# Variants of a minibinder against an ArsR family transcriptional regulator

The target is an ArsR family transcriptional regulator from Alphaproteobacteria.

Target sequence: MEIKELEQQAGRASALLKAMSNQSRLMILCQLHNGERSVGELEKIIGLSQSALSQHLARLRRDQLVKTRREAQTIYYSLNGEEAVRIIKTLYDLYCCDSRGSIVA

Starting binder sequence: PSLDEYIKEVMSLVDEDYDEGAFEILIEALFNGISFFVKDDEEEKKLIKKIKEAVIEFAKKHGLDPEKEIEKLKEILKEFGLDEYLDLLN

Predicted complex (target, then binder):
Amino acid sequence: MEIKELEQQAGRASALLKAMSNQSRLMILCQLHNGERSVGELEKIIGLSQSALSQHLARLRRDQLVKTRREAQTIYYSLNGEEAVRIIKTLYDLYCCDSRGSIVA
Amino acid sequence: PSLDEYIKEVMSLVDEDYDEGAFEILIEALFNGISFFVKDDEEEKKLIKKIKEAVIEFAKKHGLDPEKEIEKLKEILKEFGLDEYLDLLN
């Protein structure tokens, strides 16, 4: 890979990681690892105010890490793109399997 | 919180990485209010009208062109599947 191509790919990867580097946003992404969740479900799990949750979700959507699906008066969020799915799965396996849960159980 | 309080809170928050497109992020955040405050079409119209007012107010306070910001709002409204309400933004 030529140096200019490496720089471009590093820039894309850096932007992705920067978007994920907020604790609240990372927690949201981890909750989406097994499929879509509604905004109401995320509110109950994450414990943020409605306004703070909404801003984090909008930022994730703008950064193309999540996508939305509307059904009547419900908005669902899910992970968008293979990169987000693979990274979130890796982080989940590294940090959320420290108990005797899914890996050792 | 009420819908009015929610809108004020969303529009007042500053993300740690406030950058290009931050206004669009705030507008998109307001539409998540559908899941919190809307049970029927009348409440949905009310939410959309209040978002329009917030966009115009924000644009004026920050020296932005309200007409350009309303066009952005129309695009976001379409992305949320709310095309039937585009006439409320004219």

Every structure and every effect on binding described here comes from computation, not experiment.

## 1. Position 79

With arginine in place of the binder's Glu79, predicted binding is stronger. The glutamate, in helix 4, forms a salt bridge with target Arg61; the arginine lies against that residue despite their like charges. Binder Glu28 also settles against Arg61, while binder Phe80 leaves it. Charge does not explain the gain, though the rearranged packing may. This design becomes the template, the best so far and the basis for further replacements.

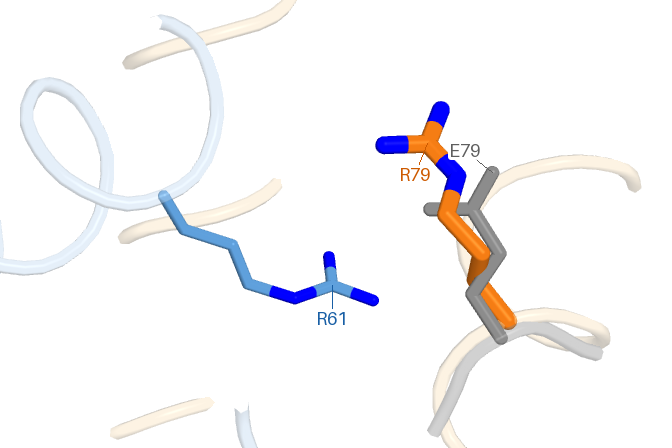
Arginine in place of Glu79 beside target Arg61, with the old side chain gray, the new one orange and the target blue. These views use one predicted model apiece and draw its polar contacts as dashes; some don't hold up in repeat predictions, and the text doesn't count them.

## 2. Position 79

Glycine in place of the template's Arg79 leaves predicted binding about the same. The side chain's contact with target Arg61 gives way to a backbone hydrogen bond, and binder Phe80 takes over from Glu28 in lying against Arg61. Neither the arginine nor the packing that accompanies it therefore seems essential. The template keeps Arg79.

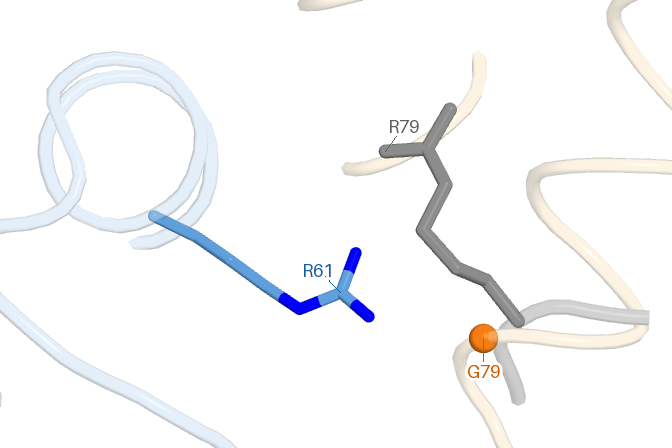
Glycine in place of Arg79, beside target Arg61.

## 3. Position 24

Aspartate in place of Glu24, in the binder's helix 2, makes little difference to predicted binding. The shorter acid loses the salt bridge to target Arg62 and only grazes it, suggesting that this charge pair contributes little. Glu24 stays.

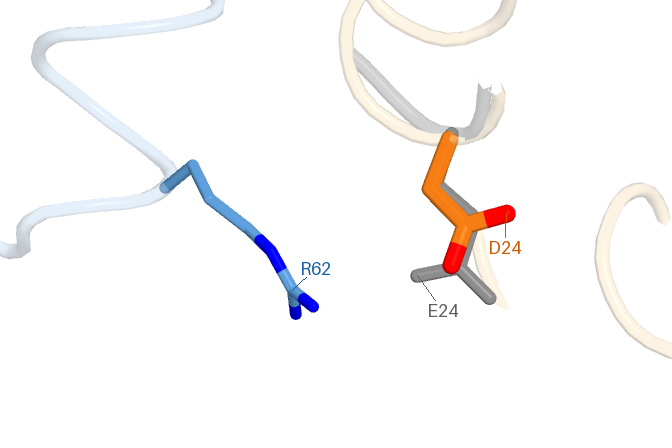
Aspartate in place of Glu24, near target Arg62.

## 4. Positions 35, 41 and 79

This design has glutamate in place of Ser35, glutamate in place of Asp41 and aspartate in place of Arg79, and its predicted binding is weaker. Glu35 keeps serine's contacts and adds hydrogen bonds to target Ser38 and the backbone of Val39 and Gly40. Position 41 loses its faint contact with target Gln73. Asp79 pairs with target Arg61, while binder Glu28 loses its packing against target Ala58 and Arg61. The new polar bonds may not repay the cost of taking charged groups out of water, but no single replacement can be blamed. None is kept.

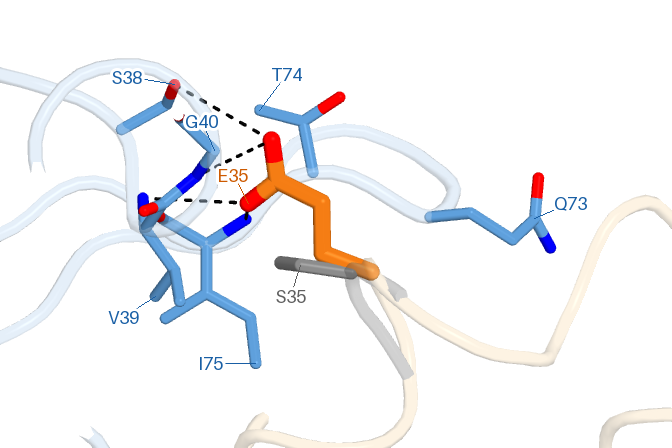
Glutamate in place of Ser35, among target Ser38, Val39, Gly40, Thr74 and Ile75.

## 5. Position 36

Isoleucine in place of the binder's Phe36 makes predicted binding much weaker. The ring, on helix 2, lies across target Val39, Glu43 and Gln50, whereas isoleucine reaches only Val39 and Gln50. Both side chains are hydrophobic, so this surface appears to need the breadth of the ring. The template retains Phe36.

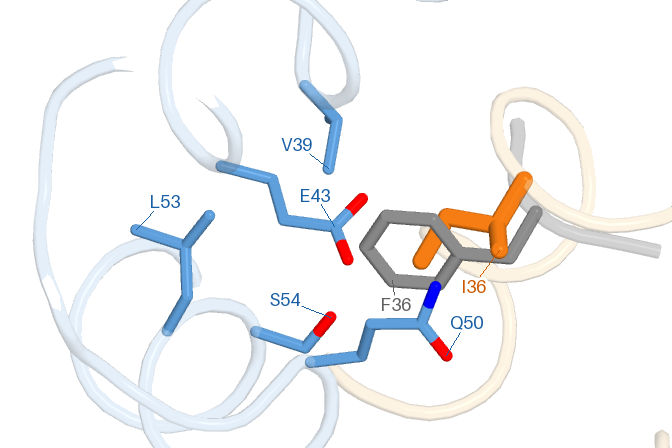
Isoleucine in place of Phe36, facing target Val39, Glu43 and Gln50.

## 6. Positions 10, 25 and 31

With leucine in place of Val10, glutamate in place of Ile25 and lysine in place of Phe31, predicted binding is far weaker. Binder Ile25 rests against target Ala58, Arg59 and Arg62. Glutamate gives up Ala58, forming salt bridges to both arginines and a hydrogen bond to target Gln55. Leu10 lies against target Ser51 and Gln55, and position 31 remains at the margin of target Ile75. Elsewhere, binder Asn32 loses its hydrogen bond to the backbone of target Ser54, and binder Leu26 and Ile34 lose packing. Salt bridges may be a poor exchange for nonpolar contact here, although the replacements are not tested separately. The template stands.

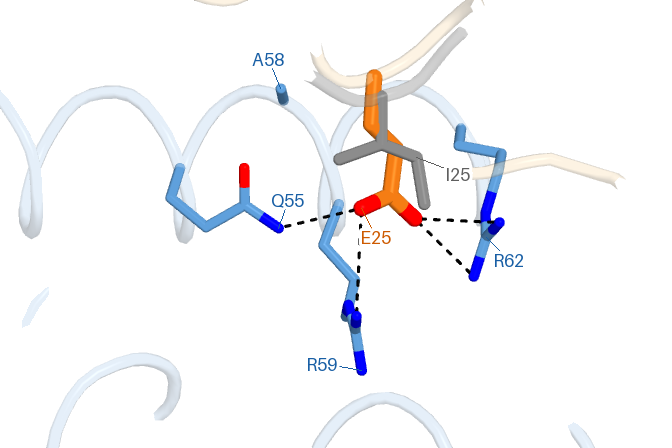
Glutamate in place of Ile25, with target Gln55, Ala58, Arg59 and Arg62.

## 7. Position 44

Methionine in place of Glu44, in the binder's helix 3, leaves predicted binding essentially level. A salt bridge to target Arg70 dwindles to a glancing contact, while binder Leu13 gains contact with target Ser51. This bridge, too, seems dispensable. The replacement is not carried forward.

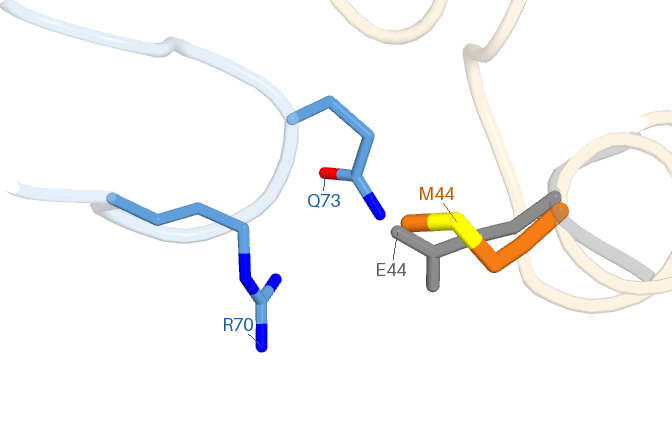
Methionine in place of Glu44, near target Arg70 and Gln73.

## 8. Position 35

Asparagine in place of the binder's Ser35 gives stronger predicted binding. Like serine, it touches target Val39 and hydrogen-bonds to the backbone of Ile75, but it also fits against the target's strand at Thr74 and Ile75. The larger, neutral side chain probably fills the space better while preserving the polar link. This design becomes the template.

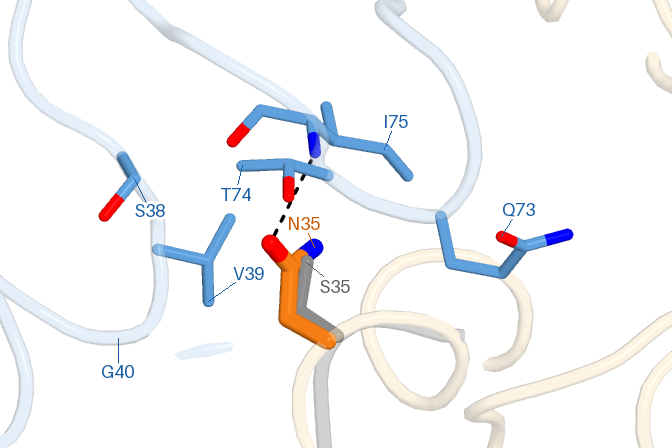
Asparagine in place of Ser35, among target Val39, Thr74 and Ile75.

## 9. Position 9

With lysine in place of Glu9, in the binder's helix 1, predicted binding is much weaker. Glutamate hydrogen-bonds to target Ser51, but the lysine design cannot be placed reliably on the target, so its contacts are unknown. Lysine cannot accept a hydrogen bond, and its charge may suit this arginine-rich site poorly. Glu9 is retained.

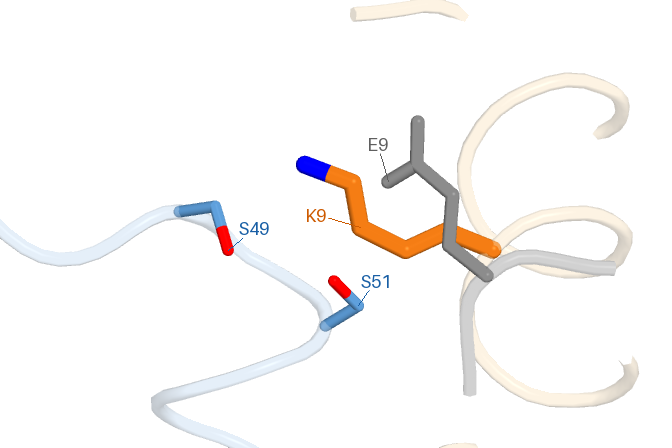
Lysine in place of Glu9, laid onto the earlier design's pose near target Ser49 and Ser51.

## 10. Positions 29, 31 and 44

Arginine in place of Ala29, tyrosine in place of Phe31 and aspartate in place of Glu44 together make predicted binding far weaker. In the template, Ala29 nestles against target Ser54 and Gln55, Phe31 brushes target Ile75, and Glu44 pairs with target Arg70. No trustworthy arrangement emerges for the new complex. Crowding by arginine at position 29 is a plausible cause, but it is not isolated. The template is unchanged.

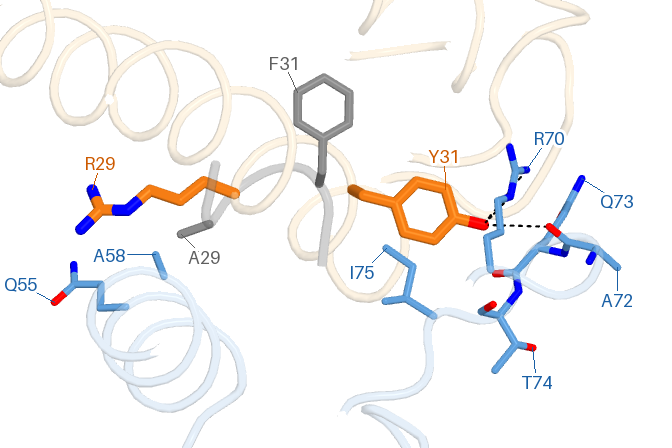
Arginine in place of Ala29 and tyrosine in place of Phe31, with target Gln55, Ala58, Arg70 and Ile75.

## 11. Position 80

Tyrosine in place of Phe80, in the binder's helix 4, weakens predicted binding. Either ring rests on target Ile75, and the tyrosine design adds a backbone hydrogen bond to target Arg70. These contacts do not account for the loss. Phe80 stays.

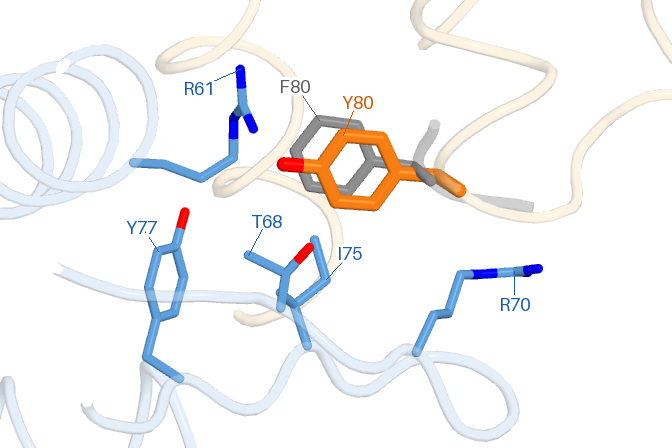
Tyrosine in place of Phe80, among target Arg61, Thr68, Arg70 and Ile75.

## 12. Positions 36, 41 and 79

When the binder has glutamine in place of each of Phe36, Asp41 and Arg79, predicted binding is much weaker. Gln36 hydrogen-bonds to target Gln50 but abandons Val39 and Glu43. Gln41 has no lasting partner, and Gln79 scarcely reaches target Arg61. Binder Tyr6, Ile34 and Asn35 also lose packing. Removal of the ring is the likeliest cause, given design 5, though the other replacements may contribute. All are set aside.

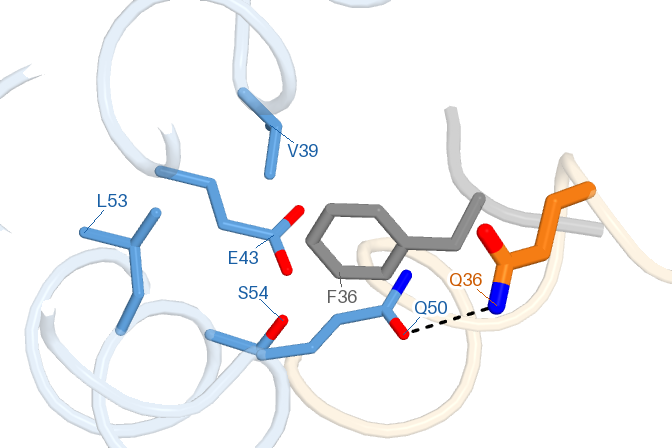
Glutamine in place of Phe36, facing target Val39, Glu43 and Gln50.

## 13. Position 26

Glutamate in place of Leu26, in the binder's helix 2, yields weaker predicted binding. Both residues lie against target Gln55, and glutamate adds a hydrogen bond to it. That bond may be too little compensation for putting a charge where a nonpolar group fits. The template keeps leucine.

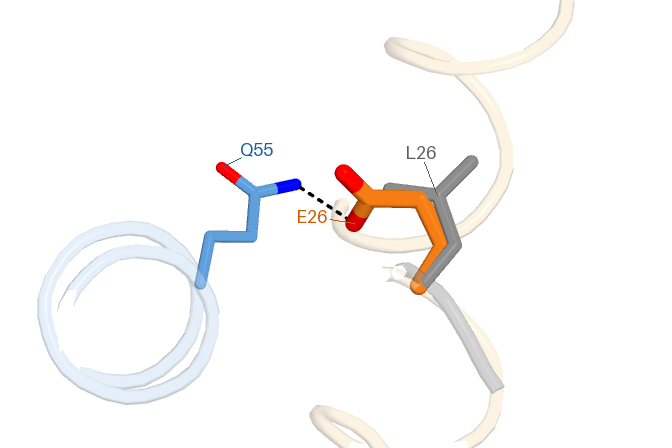
Glutamate in place of Leu26, beside target Gln55.

## 14. Position 34

With valine in place of the binder's Ile34, predicted binding is far weaker. Valine, one carbon smaller, still meets target Gln73 and Ile75. Farther along helix 2, Glu28 loses its packing against target Ala58 and Arg61, while Glu24 gains a salt bridge to target Arg62. The local contacts do not explain so large an effect; isoleucine may help to seat the whole helix. Ile34 remains.

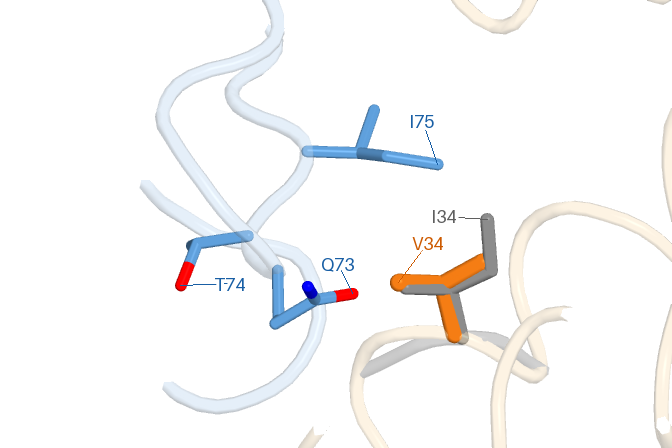
Valine in place of Ile34, against target Gln73, Thr74 and Ile75.

## 15. Positions 17, 31 and 79

This design combines glutamate in place of Asp17, isoleucine in place of Phe31 and glutamate in place of Arg79, and predicted binding is stronger. Asp17, in the loop after helix 1, makes only a backbone hydrogen bond to target Arg59. The longer Glu17 keeps it, lies along Arg59, and forms salt bridges with target Arg25 and Arg59. Position 31 still only skims target Ile75. Glu79 restores the bridge to target Arg61, which binder Phe80 touches again, while binder Asn32 loses contact with target Val39.

The reach of Glu17 is an attractive explanation, since Glu79 fares worse than arginine in design 1, but the gain belongs to the replacements as a group. All enter the template.

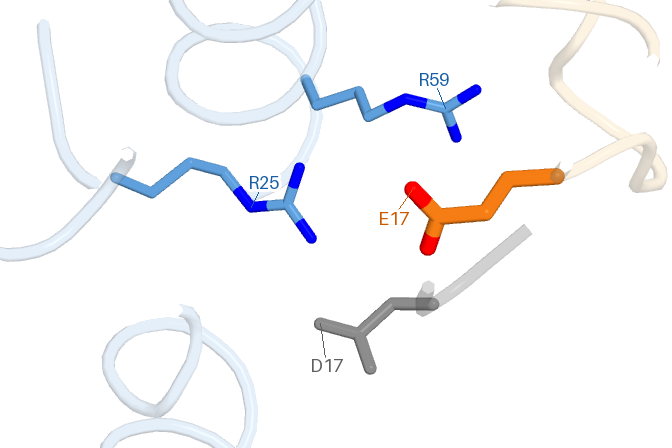
Glutamate in place of Asp17, near target Arg25 and Arg59, with the old binder laid onto the new pose.

## 16. Positions 13, 31 and 44

Aspartate in place of Leu13, glutamate in place of Ile31 and tyrosine in place of Glu44 leave predicted binding much weaker. The template's Leu13 covers target Ser51, Ala52 and Gln55, its Ile31 hardly engages the target, and its Glu44 pairs with target Arg70. The new complex is too uncertain for contacts to be read. Losing the leucine's nonpolar surface may matter, but the effects cannot be separated. The template stands.

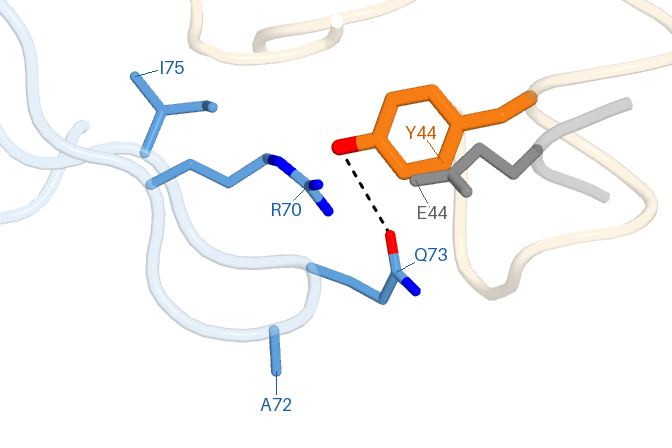
Tyrosine in place of Glu44, near target Arg70, Ala72, Gln73 and Ile75.

## 17. Position 80

On the current template, tyrosine in place of Phe80 leaves predicted binding about the same. It preserves the packing against target Thr68 and Ile75 and the backbone hydrogen bond to Arg70, but loses contact with Arg61. The contrast with design 11 suggests that its cost depends on the surrounding residues. Phe80 is kept.

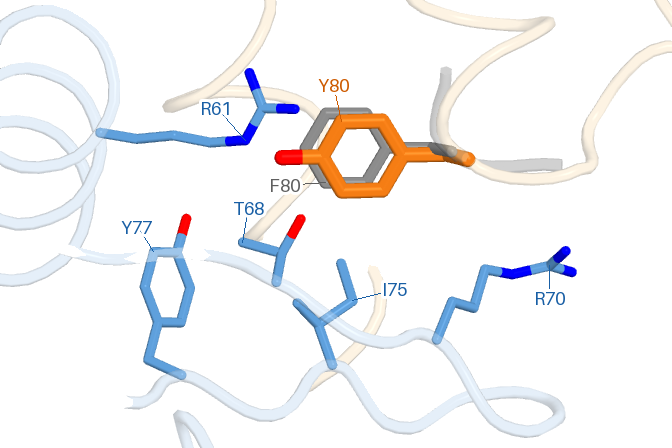
Tyrosine in place of Phe80, with target Arg61, Thr68, Arg70, Ile75 and Tyr77.

## What the target asks of a binder

Design 15 is the best overall, with a confidently modelled interface and much stronger predicted binding than the start. It differs from the start by Glu17, Ile31 and Asn35, position 79 having returned to glutamate.

Final sequence: PSLDEYIKEVMSLVDEEYDEGAFEILIEALINGINFFVKDDEEEKKLIKKIKEAVIEFAKKHGLDPEKEIEKLKEILKEFGLDEYLDLLN

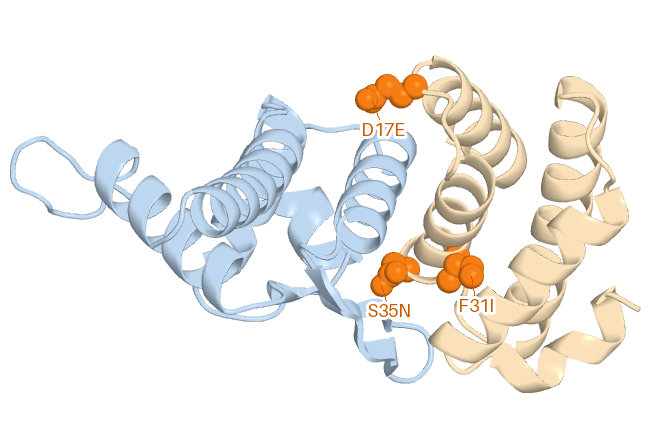
The final complex, with the target pale blue, the binder pale orange and the side chains that differ from the start as orange spheres.

The predictions favor a close fit along the binder's helix 2: an aromatic ring at 36 across target Val39, Glu43 and Gln50, isoleucine at 34 against Gln73 and Ile75, a neutral amide at 35 bonded to the backbone of Ile75, and leucine at 26. On helix 1, they favor glutamate at 9, beside target Ser51. Evidence from combined replacements, which is less certain, supports nonpolar residues at 13 and 25, a small one at 29, and glutamate at 17, long enough to reach target Arg25 and Arg59. Binder Tyr6 and Asn32 also contact target Ser54 but are never varied.

Binder positions 24, 44 and 79 tolerate the loss of their salt bridges, and position 31 appears peripheral. The predictions disfavor shrinking Ile34, removing the ring of Phe36, reversing the charge at 9 or placing an acid at 26, and they show no benefit from tyrosine at 80. Although the site is rich in arginine, extra salt bridges and hydrogen bonds do not reliably strengthen predicted binding, particularly when they come at the expense of a well-fitted nonpolar side chain.